The binder covered a patch of H/ACA ribonucleoprotein complex subunit 2 where helical and loop residues formed a hydrophobic surface edged with acidic side chains. All structures and outcomes described here were predicted computationally, and none was checked by experiment.

Target sequence: MGKPKDSKKEKKVKSSKTEKVVKVEKTEDKDDAEFDYDSLLCRANEIAFPMASKDLTKKVLKITKKAAKSKQVRRGVKEVAKALRKNESGIVIIAGDISPLDVICHVPIMCEEKNIPYCYVPSKEQLGAAGNTKRPTSCVLVKTHADYESAYNKLNTEVGALEVPNVA

Starting minibinder, 73 residues: SEEVRKWKRFLLRPFRFFVKNKYPGDDEEFLERLFRRYKREFENSSAETLEDLVRLLERMIEEFKERVRRYNQ

Modelled complex:
Amino acid sequence: MGKPKDSKKEKKVKSSKTEKVVKVEKTEDKDDAEFDYDSLLCRANEIAFPMASKDLTKKVLKITKKAAKSKQVRRGVKEVAKALRKNESGIVIIAGDISPLDVICHVPIMCEEKNIPYCYVPSKEQLGAAGNTKRPTSCVLVKTHADYESAYNKLNTEVGALEVPNVA
Amino acid sequence: SEEVRKWKRFLLRPFRFFVKNKYPGDDEEFLERLFRRYKREFENSSAETLEDLVRLLERMIEEFKERVRRYNQ
């Protein structure tokens, strides 16, 4: 996993502002687009597999936010494990920087036994924020809802297709 | 037991993946010998719970990284 280098400091001039209301705002959430995936990935556990790419991480965090607004999220190891034992369906997203590993290690095993698609994302803080909480979150189960069903179905397929390592 | 054997196989998958992806330009013959040594120790472990197996795996990963670092020194 290569870490691209580069960074630079740029200081911008302080601006003056006299702008009246002009409504040409296609909102660009620059702060969302600026999360430093590579920096977060460096802190993730080496066996957090399968790890979502940067693009997939954005997609799963976005759907987690939508699901949280629709109250279709289970948060934390206890709730997710209970939901899986009750045969609830969904997409499971696990934070890759949880330590020690024995706290979380049974979740992916349960997902495989129940045929639930799952992946890791690098940061428990990002996952918590996506789930509309101020606290770090170890894992979530995202359930579908009519408001985002199409995106959910695409992600369900994409996460379920993540490659299983060849162990032969 | 069958559950312990299943857990060992499950945990060796990410361990193998870690070795292959962490060190793509390193000495592959050395990495393979080192991996096989740790795989054998893991398979022969007397641990009987998933939690103990994961703790063992965590220690093995740290030891693996340190040995590779020293080998490449």
């Amino acid at each position: 996993m290569g870490k691209p280098k580069d960074s630079k400091k740029e200081k911008k001039v302080k601006s003056s502002k006299t702008e009246k209301v002009v409504k040409v705002e296609k909102t660009e959430d620059k702060d969302d687009a600026e999360f430093d995936y590579d920096s977060l990935l460096c802190r993730a556990n080496e066996i957090a597999f399968p790890m979502a790419s940067k693009d997939l991480t954005k997609k799963v965090l976005k759907i987690t936010k939508k699901a949280a607004k629709s109250k279709q999220v289970r948060r934390g190891v206890k709730e997710v494990a209970k939901a899986l034992r009750k045969n609830e369906s969904g997409i499971v997203i696990i934070a890759g920087d949880i330590s020690p590993l024995d706290v979380i290690c049974h979740v992916p095993i349960m997902c495989e036994e129940k045929n639930i698609p799952y992946c890791y994302v690098p940061s428990k803080e990002q996952l918590g924020a996506a789930g509309n909480t101020k606290r770090p979150t170890s894992c979530v189960l995202v359930k579908t809802h009519a408001d985002y069903e199409s995106a959910y179905n695409k992600l369900n397929t994409e996460v379920g297709a993540l490659e299983v390592p060849n162990v032969a | 037991s069958e559950e312990v054997r299943k857990w060992k196989r499950f945990l060796l998958r990410p361990f193998r993946f870690f070795v292959k992806n962490k060190y793509p330009g390193d000495d592959e013959e050395f990495l393979e010998r080192l991996f096989r040594r740790y795989k054998r120790e893991f398979e022969n472990s007397s641990a009987e719970t998933l939690e103990d197996l994961v703790r063992l795996l965590e220690r093995m990963i740290e030891e693996f990284k340190e040995r590779v670092r020293r080998y490449n020194q």

Two binder helices met this surface. From helix 1, F10 lay against the target's P108, I109 and E112, while P14, F17 and F18 covered loop residues. From helix 3, L50 and V54 rested on the helical region around target C105. The binder's K6, R13, R55 and K65 formed salt bridges with the target's E113, E112, D102 and E46, respectively.

## Mutant 1: K65->I

The edit K65->I, in helix 3, was predicted to be neutral, so the starting design remained the running best. Isoleucine gave up the salt bridge to target E46, but the binder's E62 also ceased to sit near that like charge. The lost attraction and the relieved repulsion may have cancelled.

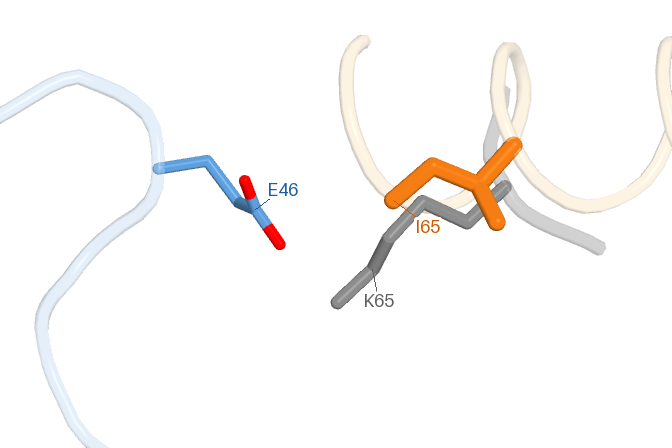
K65->I beside target E46, with the old side chain in gray, the new one in orange and the target in blue. Here and below, any dashes link polar atoms that lie close in one sampled model; some don't hold up in repeat predictions, and the text doesn't count them.

## Mutant 2: R55->H

Computed binding hardly moved with R55->H in helix 3, and the edit was set aside. Arginine had paired with target D102, whereas the shorter, mostly uncharged histidine only grazed it, suggesting that this salt bridge added little.

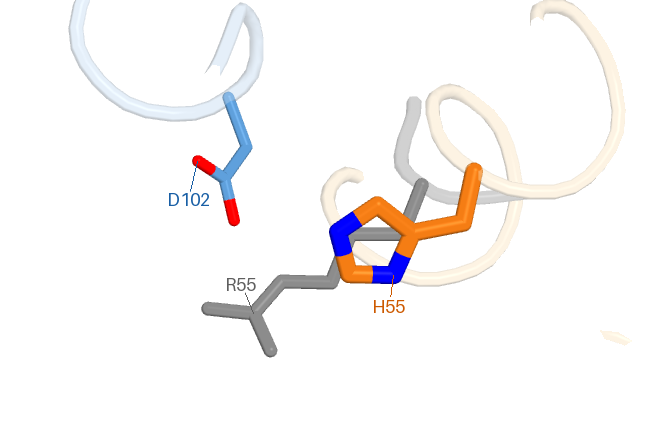
R55->H with target D102.

## Mutant 3: V54->A

V54->A, in helix 3, was predicted to strengthen binding and became the running best. Alanine kept valine's contacts with target L101 and C105 and added D102. The binder's R55 also settled against D102, although its I61 lost contact with target I47. A smaller side chain that favors helices may have let helix 3 sit more comfortably.

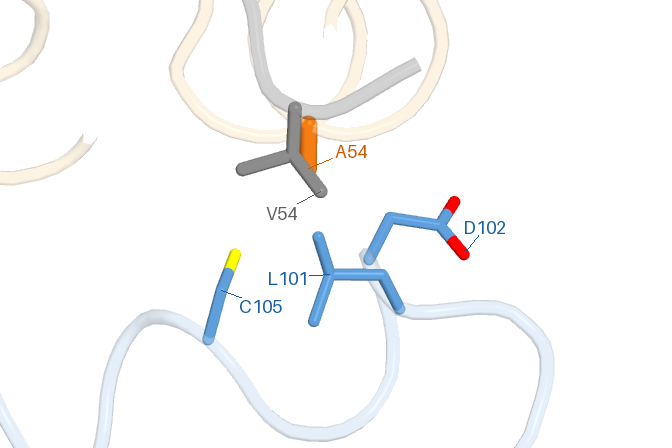
V54->A with target L101, D102 and C105.

## Mutant 4: E58->Y

Computed binding went down with E58->Y, one turn along helix 3, so glutamate stayed. It had both touched target L101 and hydrogen-bonded to its backbone. Tyrosine touched L101 and N45, and the binder's W7 gained contact with target I109, but the hydrogen bond disappeared. The added packing apparently could not replace it.

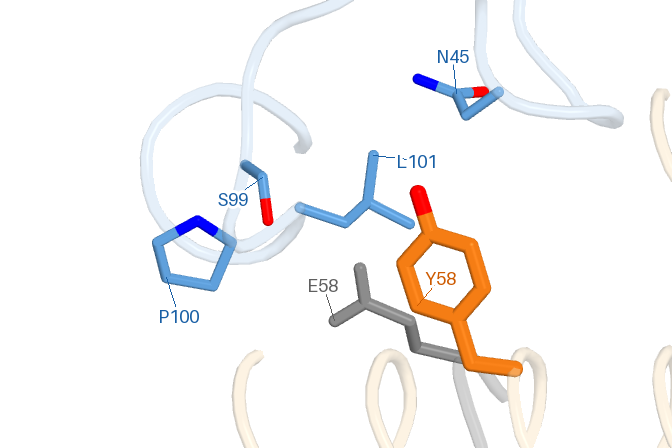
E58->Y with target N45, S99, P100 and L101.

## Mutant 5: R55->Q

R55->Q was predicted to be neutral and was not kept. Glutamine offered target D102 a hydrogen bond in place of arginine's packing and salt bridge. As with histidine, a positive charge seemed dispensable here.

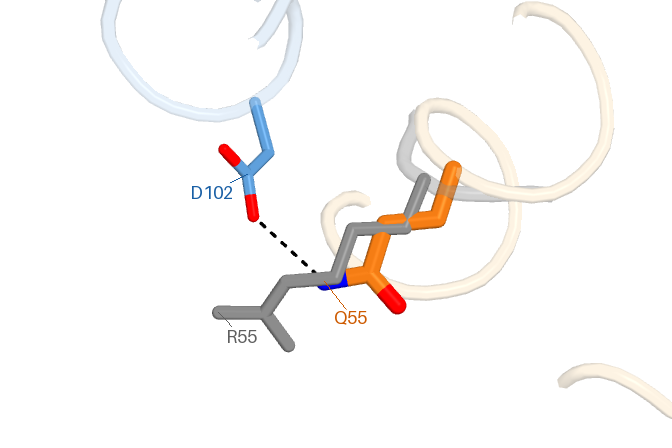
R55->Q beside target D102.

## Mutant 6: F15->V

In helix 1, F15->V left computed binding essentially unchanged, and phenylalanine remained. Both side chains merely brushed target I47, so the ring probably had little to contribute.

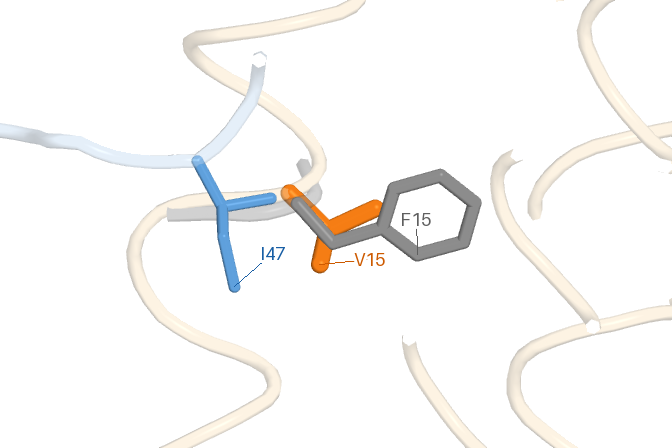
F15->V near target I47.

## Mutant 7: F18->L

The prediction for F18->L in helix 1 was also neutral, leaving the running best in place. Leucine lay against target E46 as phenylalanine had. Elsewhere, binder I61 regained target I47 while binder F10 lost target P108, perhaps an even trade.

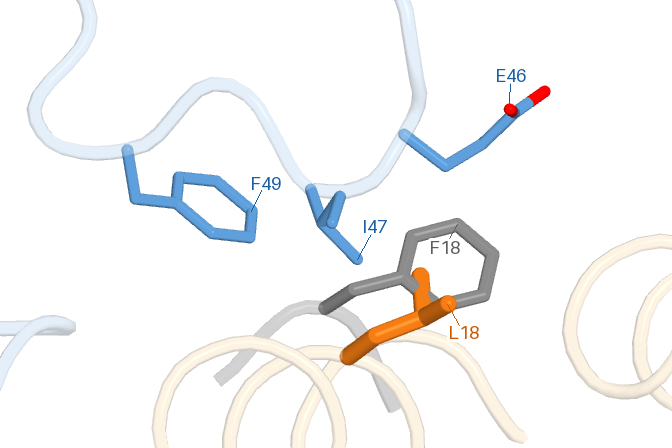
F18->L with target E46, I47 and F49.

## Mutant 8: W7->Y

W7->Y, early in helix 1, was predicted neither to strengthen nor to weaken binding and was dropped. Tyrosine rested against target I109, which tryptophan had only skimmed, but the closer contact brought no evident benefit.

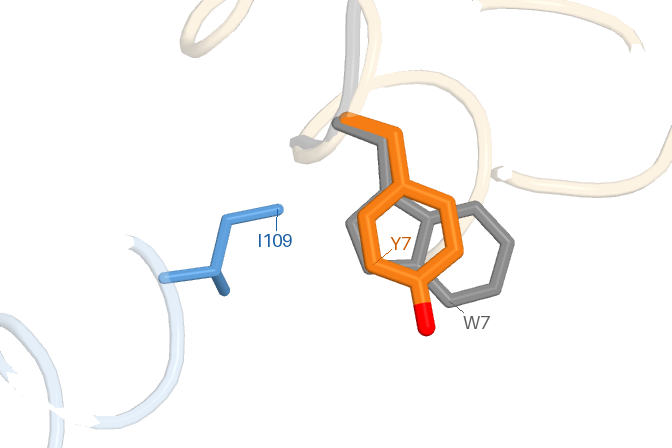
W7->Y beside target I109.

## Mutant 9: P14->N

P14->N was predicted to strengthen binding greatly, and it joined V54->A in the running best. Proline had touched target I47 and F49, whereas asparagine touched only I47. The binder's W7 gained target I109, its A54 lost target C105, and its E58 came near the like charge of target D102.

These contacts did not explain so large a gain. Proline lacks the amide hydrogen needed for regular helical hydrogen bonding, so removing it from helix 1 may have improved that helix's shape or stability.

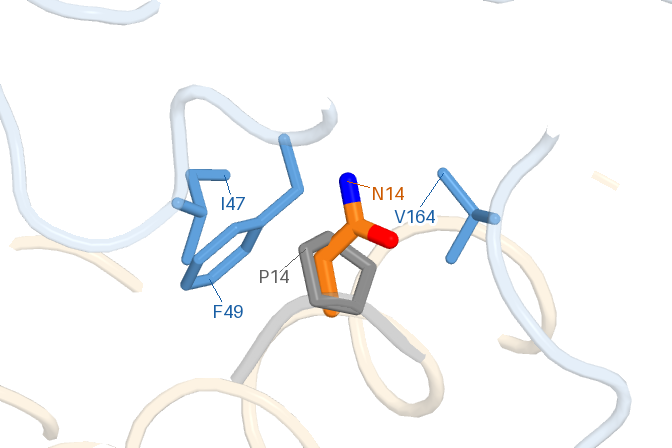
P14->N with target I47, F49 and V164.

## Mutant 10: K8->R

Computed binding held steady with K8->R in helix 1, and lysine was retained. Neither side chain made lasting contact with the target. The binder's K22 gained a salt bridge to target E46 and its E62 no longer lay near that residue, without noticeable reward.

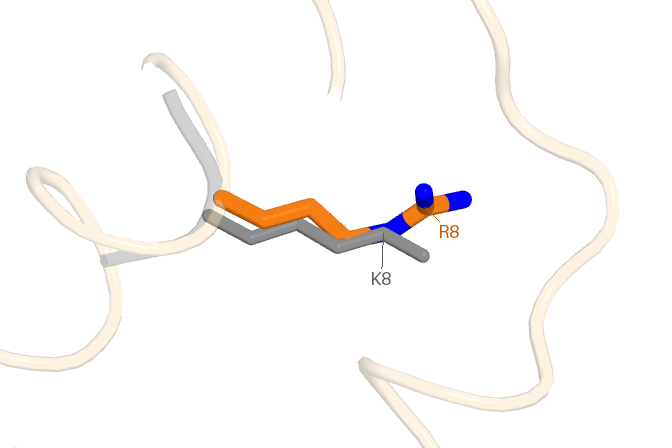
K8->R, with no target residue close enough to be drawn.

## Mutant 11: K6->R

K6->R, also in helix 1, was predicted to be neutral and was not carried forward. Either residue formed the salt bridge with target E113, so the shape of the charged group seemed unimportant.

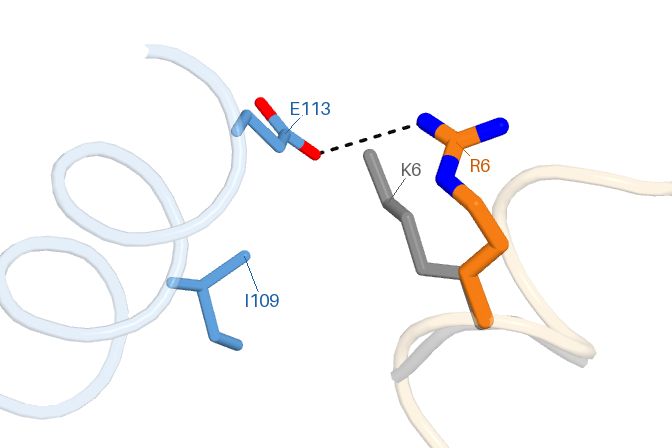
K6->R with target I109 and E113.

## Mutant 12: K65->E

The charge reversal K65->E was predicted to be deleterious and was rejected. It replaced the salt bridge to target E46 with a pairing of like charges, although binder E62 no longer sat near E46. Since isoleucine had been tolerated earlier, the new repulsion was a likelier cause than the missing bridge.

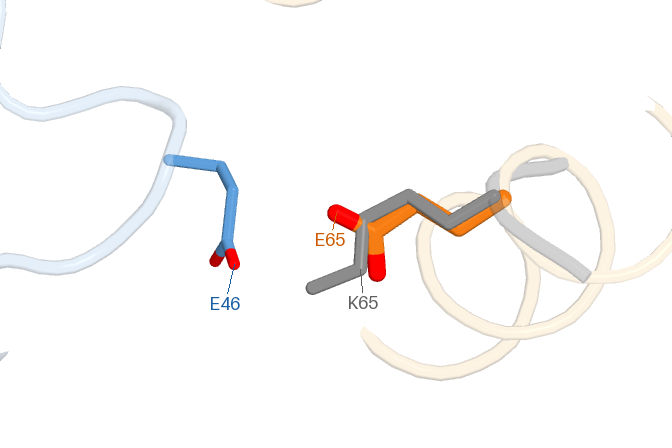
K65->E beside target E46.

## Mutant 13: A54->Y

A54->Y was predicted to weaken binding, so alanine stayed. Where alanine touched target L101 and D102, tyrosine also reached I47, I104 and C105 and hydrogen-bonded to the C105 backbone. Binder W7 gained target H106, while binder R55 lost its packing against D102. The richer contacts did not account for the decline. Given that alanine had also outperformed valine, bulk here may have hindered the seating of helix 3.

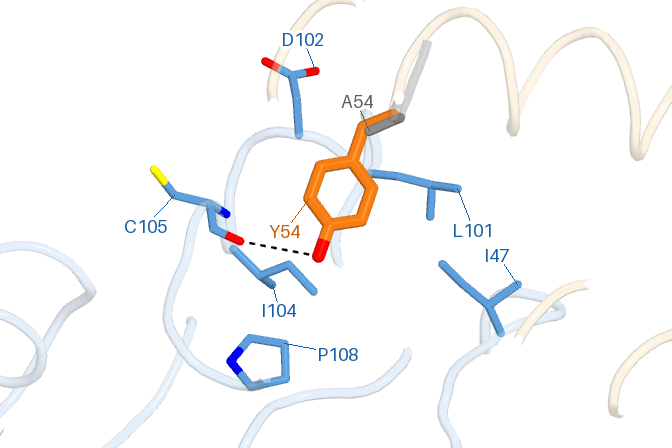
A54->Y with target I47, L101, D102, I104, C105 and P108.

## Mutant 14: E58->V

Computed binding went down sharply with E58->V, which was discarded. Valine still touched target L101 but lost the hydrogen bond to its backbone and the contact with P100. Removing a negative charge near target D102 did not compensate. Both replacements at position 58 lacked the hydrogen bond, pointing to it as an anchor, and valine's low helix propensity may have added to the cost.

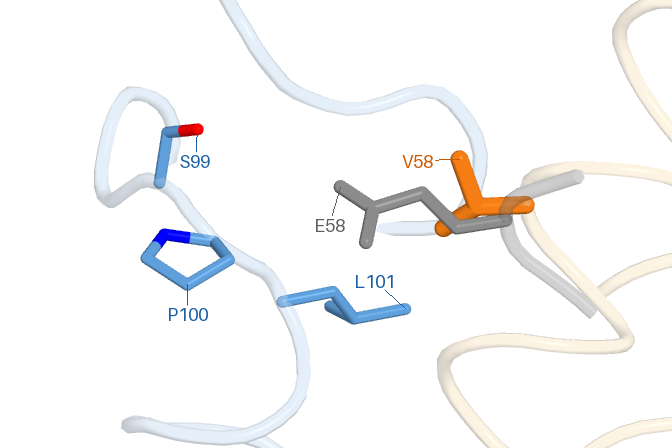
E58->V with target S99, P100 and L101.

## Mutant 15: F10->R

In helix 1, F10->R was predicted to be deleterious and was not adopted. Arginine kept contact with target I109 and E112 and formed a salt bridge to the latter, but it lost P108, and binder W7 lost I109. A flexible, charged side chain probably covered this largely nonpolar spot less well than a ring.

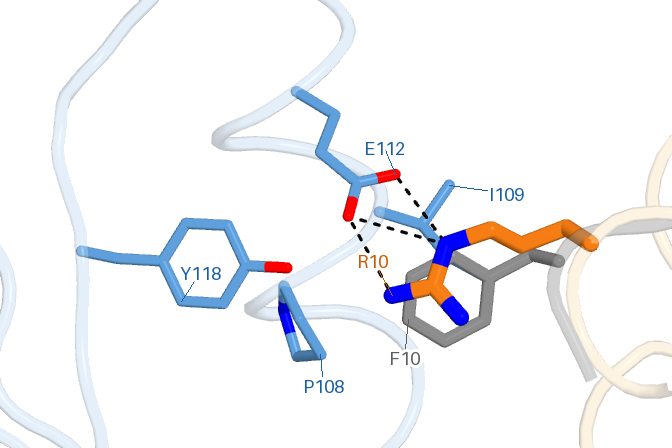
F10->R with target P108, I109, E112 and Y118.

## Mutant 16: F17->Y

F17->Y in helix 1 made no appreciable difference to computed binding, and the running best stood. Both rings lay against target F49 and P165, so the added hydroxyl appeared to be simply tolerated.

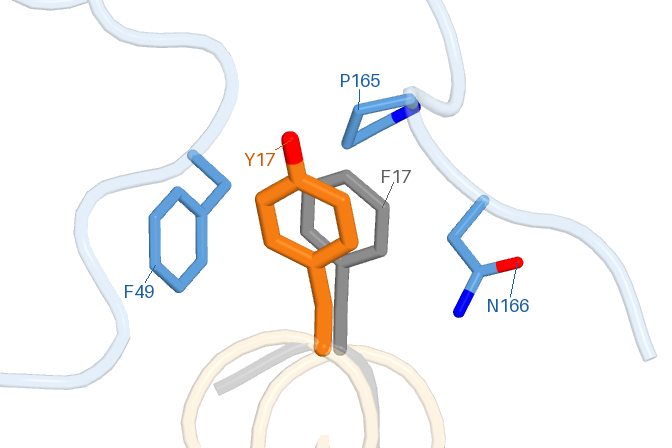
F17->Y with target F49, P165 and N166.

## The resulting design

The best design overall carried V54->A and P14->N. It was predicted to bind far more strongly than the start, with a confidently modelled interface.

Final sequence: SEEVRKWKRFLLRNFRFFVKNKYPGDDEEFLERLFRRYKREFENSSAETLEDLARLLERMIEEFKERVRRYNQ

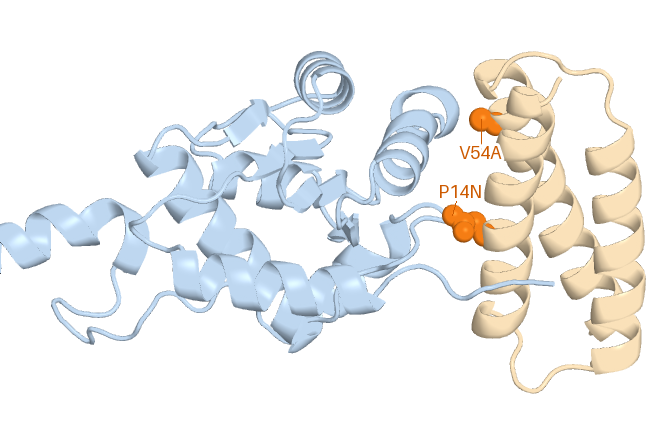
The final complex, with the target in pale blue, the binder in pale orange and the side chains changed by V54->A and P14->N as orange spheres.

The predictions favored a binder that covered the target's hydrophobic center with nonpolar side chains. On helix 1, that meant phenylalanine over arginine at position 10, against target P108 and I109, and either tested ring at 17, against target F49 and P165. Asparagine was strongly preferred to proline at 14, though no other residue was tried there. On helix 3, they favored a small residue at 54 and a glutamate at 58 able to hydrogen-bond to the backbone of target L101. The binder's L50 and R13 also stayed in the interface but were never varied.

At the acidic edge, the salt bridges from binder positions 55 and 65 could each be given up at little predicted cost, and position 6 accepted either lysine or arginine. What the predictions disfavored in the binder was a negative charge at 65 facing target E46, bulk at 54, proline at 14, and trading away the ring at 10 or the hydrogen bond at 58, even for new contacts.